# Designing an antibody against a redoxin domain-containing protein

The target is a redoxin domain-containing protein from Hyphomicrobiales, possibly a single domain of the full protein.

Target sequence: MAPDQRHDVHANAEQQAGDHRGKRGASLTAFAGKPVVVSLWASGCPSCRREMPMMAEAAAAPKDVTYLFVDQGERRAAIEAYLASQNLMLPNLLLDSRQDVARHYAMPGLPGTLSIGADGKLRSTHVGEISREALAAAISRLVAE

The site spans a helical stretch around Ala56 and Glu57, the end of another helix at Ala84 to Gln86, and the following loop from Asn87 to Pro91. The binder is an antibody Fv that initially meets it through the heavy-chain loops CDR-H1, CDR-H2 and CDR-H3.

Starting design: VH: EVQLVESGGGLIQPGGSLRLSCVVSGFSVQAYRMSWIRQAPGKGLEWVSVILSRRRIEYADSVKGRFTISRDSSQNTLYLQMNSLRAEDTAVYYCARGNFKIDAWGQGTLVTVSS VL: DIQMTQSPSPLSASVGDRVTITCQASQDISKNLNWYQQKPGKAPKLLIHDASTLQAGVPSRFSGSGSGTDFTFTISSLQPEDIATYYCQQAYTVHVTFGGGTKVEIK

Folding the sequences together gives this model.
């Protein structure tokens, strides 16, 4: 069921307006060359909210992995209200208002975590809330290949 | 346990420079919005600066162009570089977590600008 | 910037009294208002956010209300440990601003 035949996946995500002046759409190909962890989340999702502080801390640590936080189906205002309420900063915050990324990878719900190799190909998915241990294991597998 | 510890305050003449440091523990300085808030002796609280996101930094008009907020993730430290100091900059400077909702504060470090 | 006007300042009251502090914003800020307590010689502490939501661990004698431009902070029964200066803070714009503070003293 998972799409796996292409080097690359395109998303209609956009940089958060308050984060960068030259806002533009971003392709997942812009992050090729390093393994990528994609967090599919929404601020209206309780289990997403529970994992988000742990994910933000993981993304703040120096690693050979790029983290993308791809918000599913929400407007900028809802995302900003949530991040402000938690005082969180996320790297590579992208908007996927049409939920194209979740649909492309056939993710059944939120939250979701995608592990993508440096070649841009999907390696694994985690459906539902991810533990610190499960995330660390996914990162180790990505780095070891 | 969340902790914020400021240092670098002291006595300086007008026109001088100081750099304040704030070492944080219990969280990553890179994962949270971080602010400086000041309080002149016997006066109220005044917001000074914030890092809102990786690329958005804001300053109060009274310090813009003279003060620079920055951080070093390897040392888990927030900084405030203060240049061209004036007597009205005399205050206790607090390192704080957040912006709209300030949910953690350091103990403060006193900066006195006097000739 | 949004001006925040706090009253009264100062305020003297007896132990057990109901204490009320008001805060007025220069424009409509909806419920984007926080209250802080600062005890002498200490850093401020967040008590109430979003006008009426208590932070965890804050005693139930503290409460807040209001929306728009007019906000109220109440201590239902003043205790000796409540001697402090109380600040309101608008959370509507990035350039957050504080009220002038209300020093609460035991009479």
């Amino acid at each position: 069921m998972a799409p796996d035949q292409r080097h690359d996946v395109h998303a209609n995500a956009e940089q958060q307006a308050g984060d960068h002046r030259g806002k533009r759409g971003a392709s997942l190909t812009a992050f090729a060359g390093k393994p990528v962890v994609v967090s599919l989340w929404a601020s209206g999702c309780p289990s997403c909210r529970r994992e988000m502080p742990m994910m933000a801390e993981a993304a703040a640590a120096p690693k050979d992995v790029t983290y993308l936080f791809v918000d599913q189906g929400e407007r900028r205002a809802a995302i900003e209200a949530y991040l402000a309420s938690q005082n969180l900063m996320l790297p590579n915050l992208l908007l996927d208002s049409r939920q194209d990324v979740a649909r492309h990878y056939a993710m059944p719900g939120l939250p979701g975590t995608l592990s993508i190799g440096a070649d841009g190909k999907l390696r694994s998915t985690h459906v539902g809330e991810i533990s610190r241990e499960a995330l660390a294991a996914a990162i180790s597998r990505l780095v070891a290949e | 346990e969340v902790q914020l510890v400021e240092s670098g305050g002291g006595l300086i003449q007008p026109g001088g420079s100081l750099r304040l440091s704030c070492v944080v523990s219990g969280f990553s300085v890179q994962a949270y919005r971080m602010s400086w808030i000041r309080q002149a002796p016997g006066k109220g609280l005044e917001w000074v600066s914030v890092i809102l996101s990786r690329r958005r930094i804001e300053y109060a008009d009274s310090v813009k162009g003279r003060f620079t907020i920055s951080r070093d993730s390897s040392q888990n430290t927030l900084y405030l570089q203060m240049n061209s100091l004036r007597a009205e900059d005399t205050a206790v400077y607090y390192c704080a977590r957040g912006n709209f909702k300030i949910d953690a504060w350091g103990q403060g470090t006193l900066v006195t600008v006097s000739s | 910037d949004i001006q925040m006007t706090q009253s009264p300042s100062p305020l003297s009251a007896s132990v057990g009294d109901r204490v009320t502090i008001t805060c007025q914003a220069s424009q409509d800020i909806s419920k984007n208002l926080n209250w802080y307590q600062q005890k002498p010689g200490k850093a401020p502490k967040l008590l109430i956010h979003d006008a009426s939501t208590l932070q965890a661990g804050v005693p139930s004698r503290f409460s807040g209300s209001g929306s728009g431009t007019d906000f109220t902070f109440t201590i239902s029964s003043l205790q000796p440990e409540d001697i402090a200066t109380y600040y309101c803070q608008q959370a509507y714009t990035v350039h957050v601003t504080f009220g002038g503070g209300t020093k609460v003293e035991i009479k």

H: and L: denote the heavy and light chains, residues without a prefix belong to the target, and numbering is sequential along each chain. Every structure and binding outcome here is computed, and none is measured. Each round alters the baseline, the best design so far.

## Round 1

Which direction does predicted binding move with H:A31V/R33Q? Nowhere; it stays about flat.

Like alanine, H:Val31 rests against Ala56 and Glu57 and forms a backbone hydrogen bond with Met89. The shorter H:Gln33 keeps the arginine's backbone bond to Asn87 but gives up Ala84 and Met89. The antibody shifts, adding hydrogen bonds from H:Ser28 to Glu57 and from H:Gln30 to the Ala60 backbone, which may offset that loss. The starting design remains the baseline.

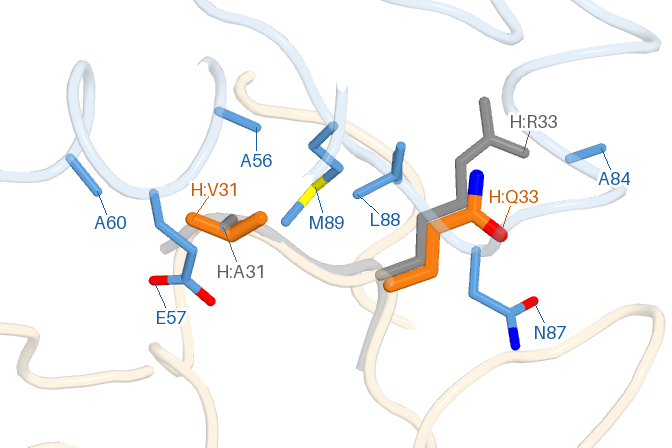
H:A31V/R33Q beside Ala56, Glu57, Asn87 and Met89, with old side chains gray, new ones orange and target residues blue. The close-ups each come from a single predicted structure, whose polar contacts are dashed; the text goes by what most predictions agree on, which may be fewer bonds.

## Round 2

In what direction, if any, would H:Q30L/R33I move predicted binding? No direction; it roughly stays put.

In a shifted pose, H:Leu30 settles against Ala60, which glutamine only grazed. H:Ile33 retains the backbone bond to Asn87 and contact with Asn87 and Met89, but loses Ala84. Greasier side chains here bring no net benefit, and neither is kept.

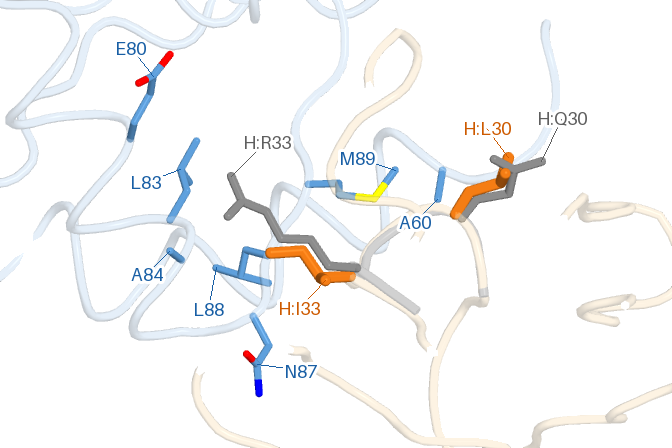
H:Q30L/R33I with Ala60, Ala84, Asn87 and Met89.

## Round 3

Does the H:S28T/R33L variant retain, exceed or fall short of the baseline's predicted binding? It falls short.

The pose moves, and H:Thr28 lies against Glu57 without the backbone hydrogen bond that serine made. H:Leu33 loses Ala84 and keeps the same partners as isoleucine did in round 2. That makes the missing Glu57 bond a plausible cause, though leucine's shape could also matter. Both are dropped.

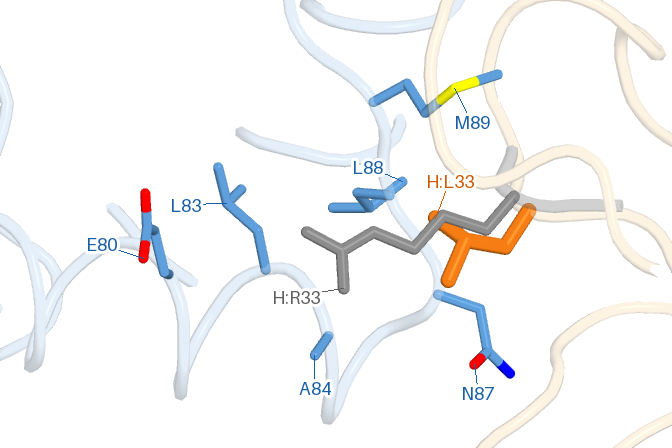
H:R33L with Ala84, Asn87, Leu88 and Met89.

## Round 4

Is complex formation predicted to be favoured or disfavoured by H:R56T/R97Y? Strongly disfavoured.

The variant has no reliable placement on the target. The old contacts do not explain this, since H:Arg56 has no lasting partner and H:Arg97 only brushes Asn87. Perhaps tyrosine at the base of CDR-H3 distorts that loop, or losing positive charge matters. Both arginines stay.

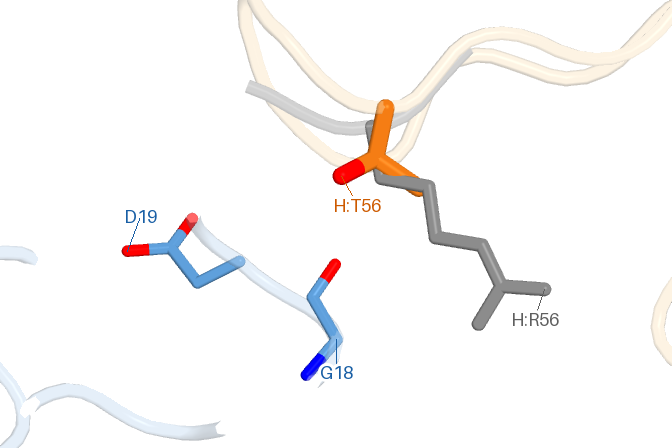
H:R56T, overlaid on the baseline pose, with Gly18 and Asp19.

## Round 5

Is predicted binding gained or reduced with H:A31V/R54D? Neither; it is essentially unchanged.

H:Val31 again preserves alanine's contacts, and the shifted pose brings the same extra bonds to Glu57 and Ala60 as in round 1. The short, acidic H:Asp54 loses the arginine's contact with Pro91. That contact appears dispensable, or at least replaceable. The baseline stands.

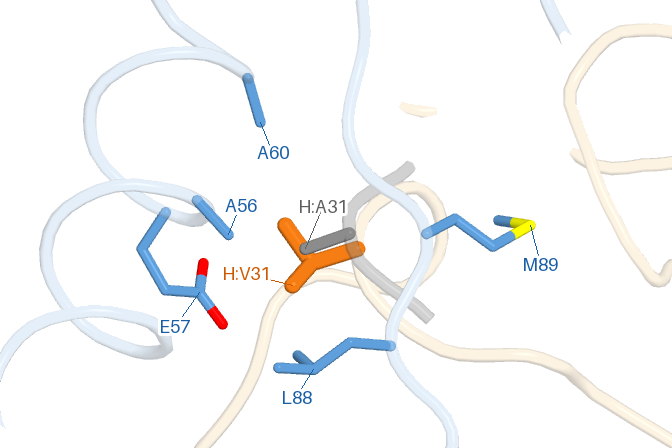
H:A31V with Ala56, Glu57, Ala60 and Met89.

## Round 6

Is the H:Y32K/S53N variant expected to be a poorer binder than the baseline? Yes, a poorer binder.

The ring of H:Tyr32 covers Asn87 and Leu88. Lysine keeps Asn87 and hydrogen-bonds to the Gln86 backbone, but leaves Leu88. H:Asn53, like serine, hardly reaches Met89. As the pose shifts, H:Arg33 trades Met89 for Leu83 and a bond to the Leu88 backbone, while framework H:Arg71 meets Met89. The new bonds probably cannot replace a broad ring against a hydrophobic residue, and the pair is set aside.

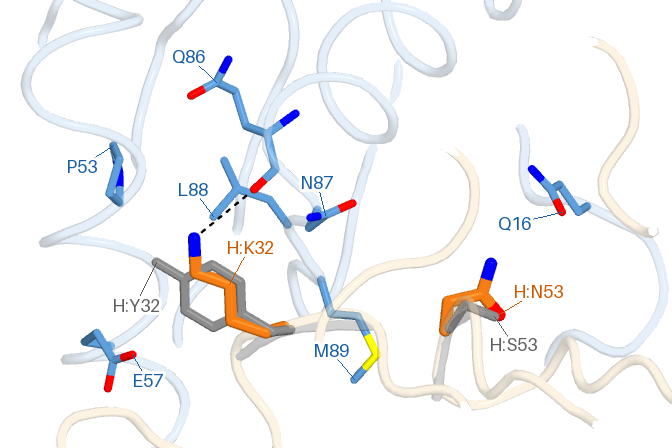
H:Y32K/S53N with Gln86, Asn87, Leu88 and Met89.

## Round 7

Which direction does predicted binding move with H:R33L/R54E? Sharply downward.

No dependable complex emerges. The substitutions remove arginines that lie against Ala84, Asn87 and Met89 (H:Arg33) and Pro91 (H:Arg54). Leucine at H:33 and an acid at H:54 each allowed a defined pose earlier, so the combination may be responsible, or glutamate specifically. Neither is adopted.

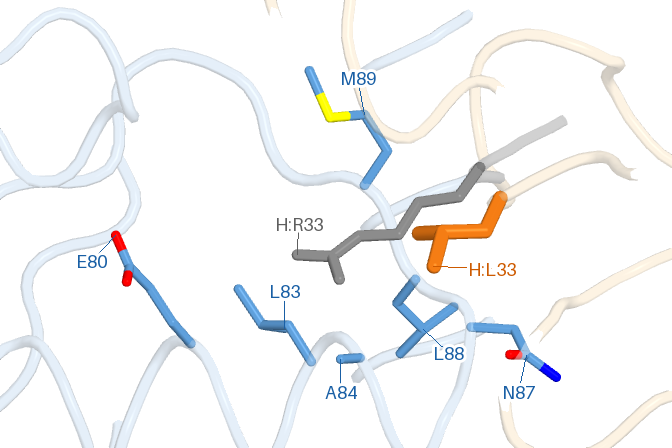
H:R33L with Leu83, Ala84, Asn87 and Met89.

## Round 8

In what direction, if any, would H:R33P/F100N move predicted binding? Far downward.

The antibody finds no convincing pose. Proline lacks an amide hydrogen and restricts the main chain, so it could disrupt the backbone pairing of H:33 with Asn87. Asparagine also removes the H:Phe100 ring from Ala84. Either loss could be decisive, and the baseline is unchanged.

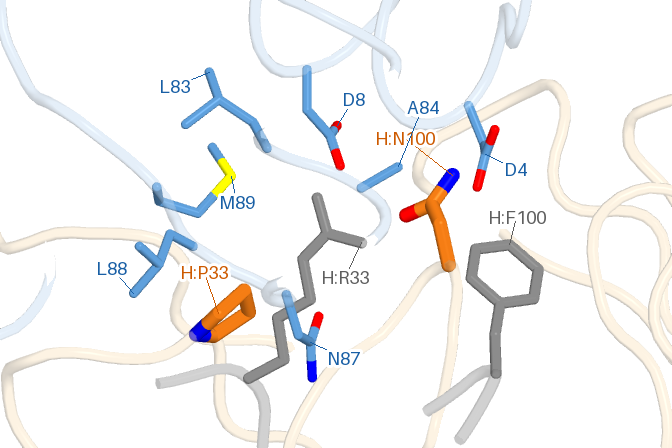
H:R33P/F100N with Ala84, Asn87 and Met89.

## Round 9

Does the H:Q30G/Y32W variant retain, exceed or fall short of the baseline's predicted binding? It exceeds it.

H:Trp32 keeps tyrosine's contact with Asn87 and Leu88 and adds a hydrogen bond to Glu57. An indole offers both a broad face and an NH donor, which suits this junction of helix and loop. H:Gly30 remains peripheral, near Ala60 and Met89.

The pose adjusts: the H:Ser28 side chain bonds to Glu57 and the H:Asn99 backbone to Asn87, while the bonds from H:Lys101 to Ser85 and H:Asp103 to Asn87 disappear. Tryptophan is the more evident explanation, but glycine's flexibility may contribute. Both enter the new baseline.

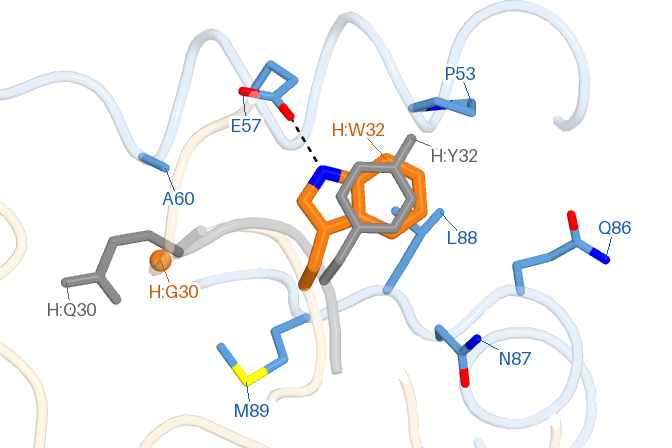
H:Q30G/Y32W with Glu57, Ala60, Asn87 and Leu88.

## Round 10

Is complex formation predicted to be favoured or disfavoured by H:A31R/S53R? Heavily disfavoured.

The variant cannot be placed with confidence. H:Ala31 sits close against Ala56 and Glu57 while its backbone pairs with Met89. Valine fitted there earlier, but arginine may be too large, despite the nearby acid. Added bulk and charge at H:53, at the edge of Met89, could also interfere. Both are discarded.

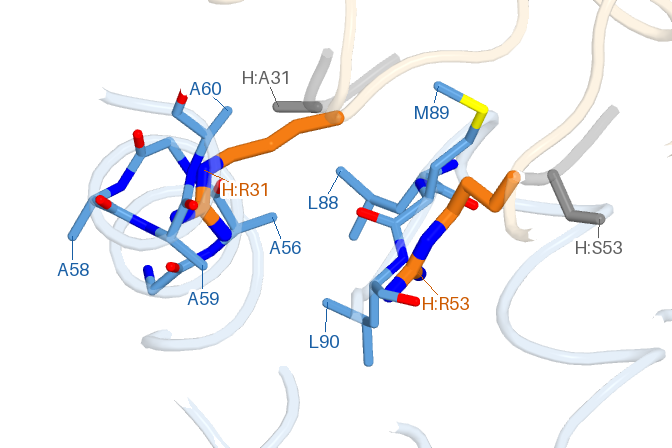
H:A31R/S53R, overlaid on the baseline pose, with Ala56, Glu57 and Met89.

## Round 11

Is predicted binding gained or reduced with H:R33Q/I51V? Gained.

H:Gln33 gives up Ala84, keeps its hold on Asn87 and adds a hydrogen bond to the Leu88 backbone, a natural partner for an amide. The smaller H:Val51 touches Met89 more lightly than isoleucine. H:Lys101 and H:Asp103 recover their bonds to Ser85 and Asn87, while H:Asn99 loses its own.

R33Q was part of a neutral pair in round 1, so any benefit from it may depend on valine or on the round 9 changes. Both substitutions are carried forward.

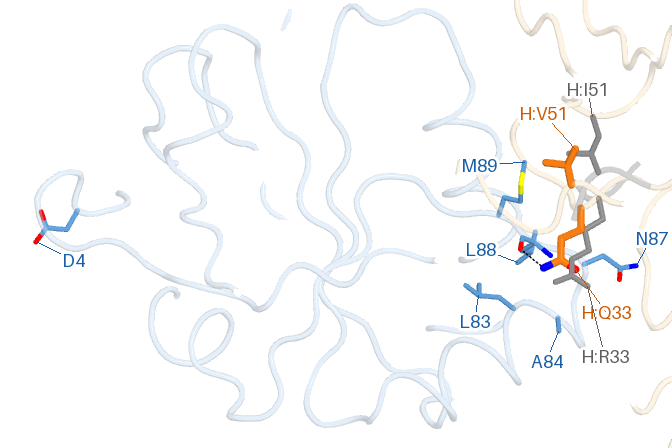
H:R33Q/I51V with Ala84, Asn87, Leu88 and Met89.

## Round 12

Is the H:G98H/D103S variant expected to be a poorer binder than the baseline? Yes, a much poorer one.

No trustworthy pose remains. H:Gly98 skims Asn87, where a histidine ring may not fit, and serine removes the H:Asp103 carboxylate that hydrogen-bonds to the same residue. Round 9 improved without that bond, so crowding or a reshaped CDR-H3 seems the likelier cause. The baseline holds.

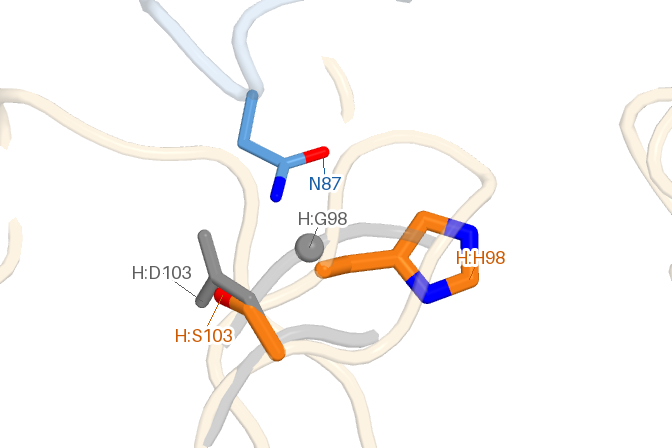
H:G98H/D103S, overlaid on the baseline pose, with Asn87.

## Round 13

Which direction does predicted binding move with H:S28P/R97P? Steeply downward.

The complex has no well-defined arrangement. H:Ser28 bonds to Glu57 through both backbone and side chain, and proline can donate from neither. H:Arg97 has only slight contact with Asn87, but proline there could bend the base of CDR-H3. Neither is retained.

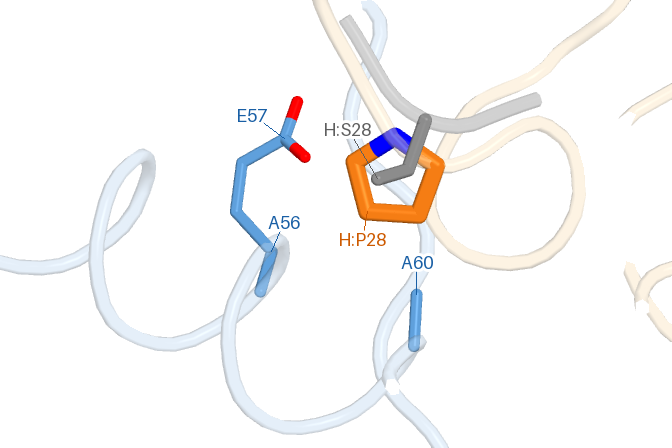
H:S28P, overlaid on the baseline pose, with Ala56, Glu57 and Ala60.

## Round 14

In what direction, if any, would H:F27L/S53K move predicted binding? Downward.

H:Leu27, like phenylalanine, only grazes Glu57. H:Lys53 exchanges serine's contact with Gln16 for a salt bridge to Glu80. The contacts do not explain the decline, although an exposed salt bridge often barely repays the cost of shedding water and ordering a lysine. The pair is dropped.

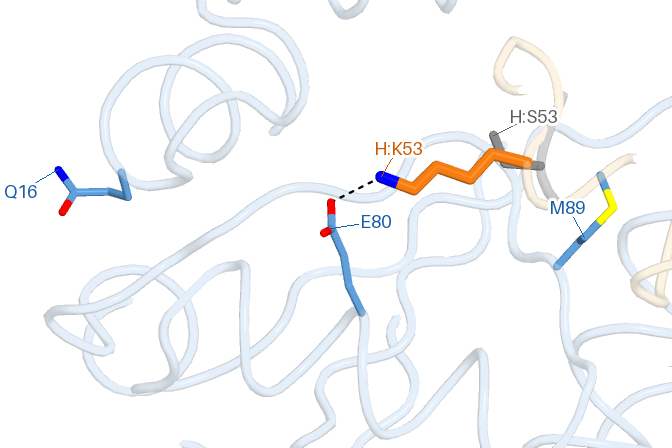
H:S53K with Gln16, Glu80 and Met89.

## Round 15

Does the H:F27I/L52V variant retain, exceed or fall short of the baseline's predicted binding? It exceeds it.

H:Ile27 stays at the fringe of Glu57, and H:Val52 at the fringe of Leu88 and Met89, like the residues they replace. No new contact at either position explains the gain. These smaller, beta-branched side chains may help shape CDR-H1 and CDR-H2 from within. Both join the baseline.

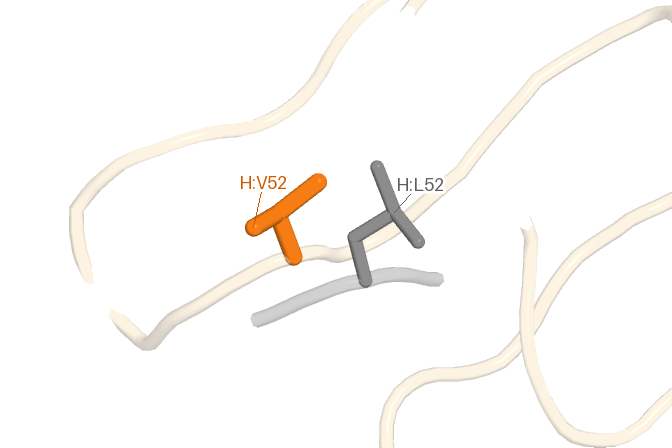
H:L52V, with no target residue close enough to be drawn.

## Round 16

Is complex formation predicted to be favoured or disfavoured by H:Q33F/K101G? Strongly disfavoured.

No credible pose is found. Phenylalanine cannot make glutamine's bond to the Leu88 backbone and may crowd Asn87. Glycine removes the lysine's bond to the Ser85 backbone and could loosen the CDR-H3 main chain that engages Asn87. Their effects cannot be separated, and neither is kept.

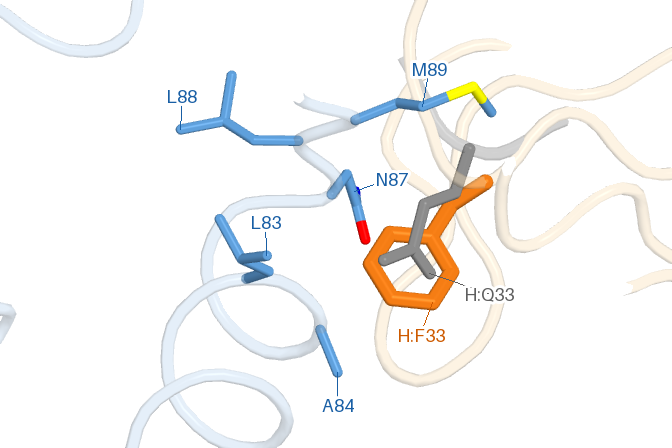
H:Q33F, overlaid on the baseline pose, with Asn87, Leu88 and Met89.

## The best design

The round 15 design is the best overall, carrying H:F27I/Q30G/Y32W/R33Q/I51V/L52V with the light chain unchanged. It is predicted to bind far better than the start, with a confidently modelled interface.

Final design: VH: EVQLVESGGGLIQPGGSLRLSCVVSGISVGAWQMSWIRQAPGKGLEWVSVVVSRRRIEYADSVKGRFTISRDSSQNTLYLQMNSLRAEDTAVYYCARGNFKIDAWGQGTLVTVSS VL: DIQMTQSPSPLSASVGDRVTITCQASQDISKNLNWYQQKPGKAPKLLIHDASTLQAGVPSRFSGSGSGTDFTFTISSLQPEDIATYYCQQAYTVHVTFGGGTKVEIK

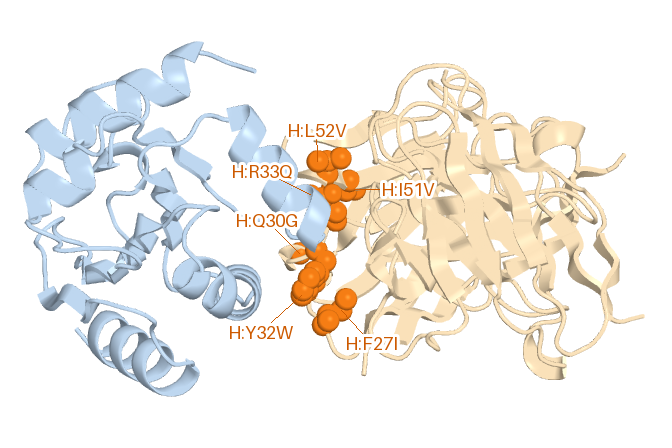
The whole final complex, with the target pale blue, the binder pale orange and side chains that differ from the start as orange spheres.

## What does this target want from a binder?

The predictions favour a binder that pairs its backbone with the Asn87–Met89 loop while holding Glu57. CDR-H1 does much of this, with serine at H:28 bonding to Glu57, a small residue at H:31 pairing with Met89, and tryptophan at H:32 linking Glu57 to Asn87 and Leu88. H:33 accepts several side chains while its backbone pairs with Asn87, and glutamine adds a bond to Leu88.

CDR-H3 supplies a ring on Ala84 (H:Phe100) and polar partners for Ser85 and Asn87 (H:Lys101 and H:Asp103). In the final model, H:Val51 and H:Arg71 lie against Met89, and H:Arg54 against Pro91. Compact residues at H:27, H:30, H:51 and H:52 accompany the predicted gains.

The predictions argue against proline at H:28 or H:33, bulk at H:31 or H:98, lysine at H:32, phenylalanine at H:33, and replacing H:Ser53, H:Arg97 or the CDR-H3 contact residues. All these substitutions were tested in pairs, so each individual preference remains an inference.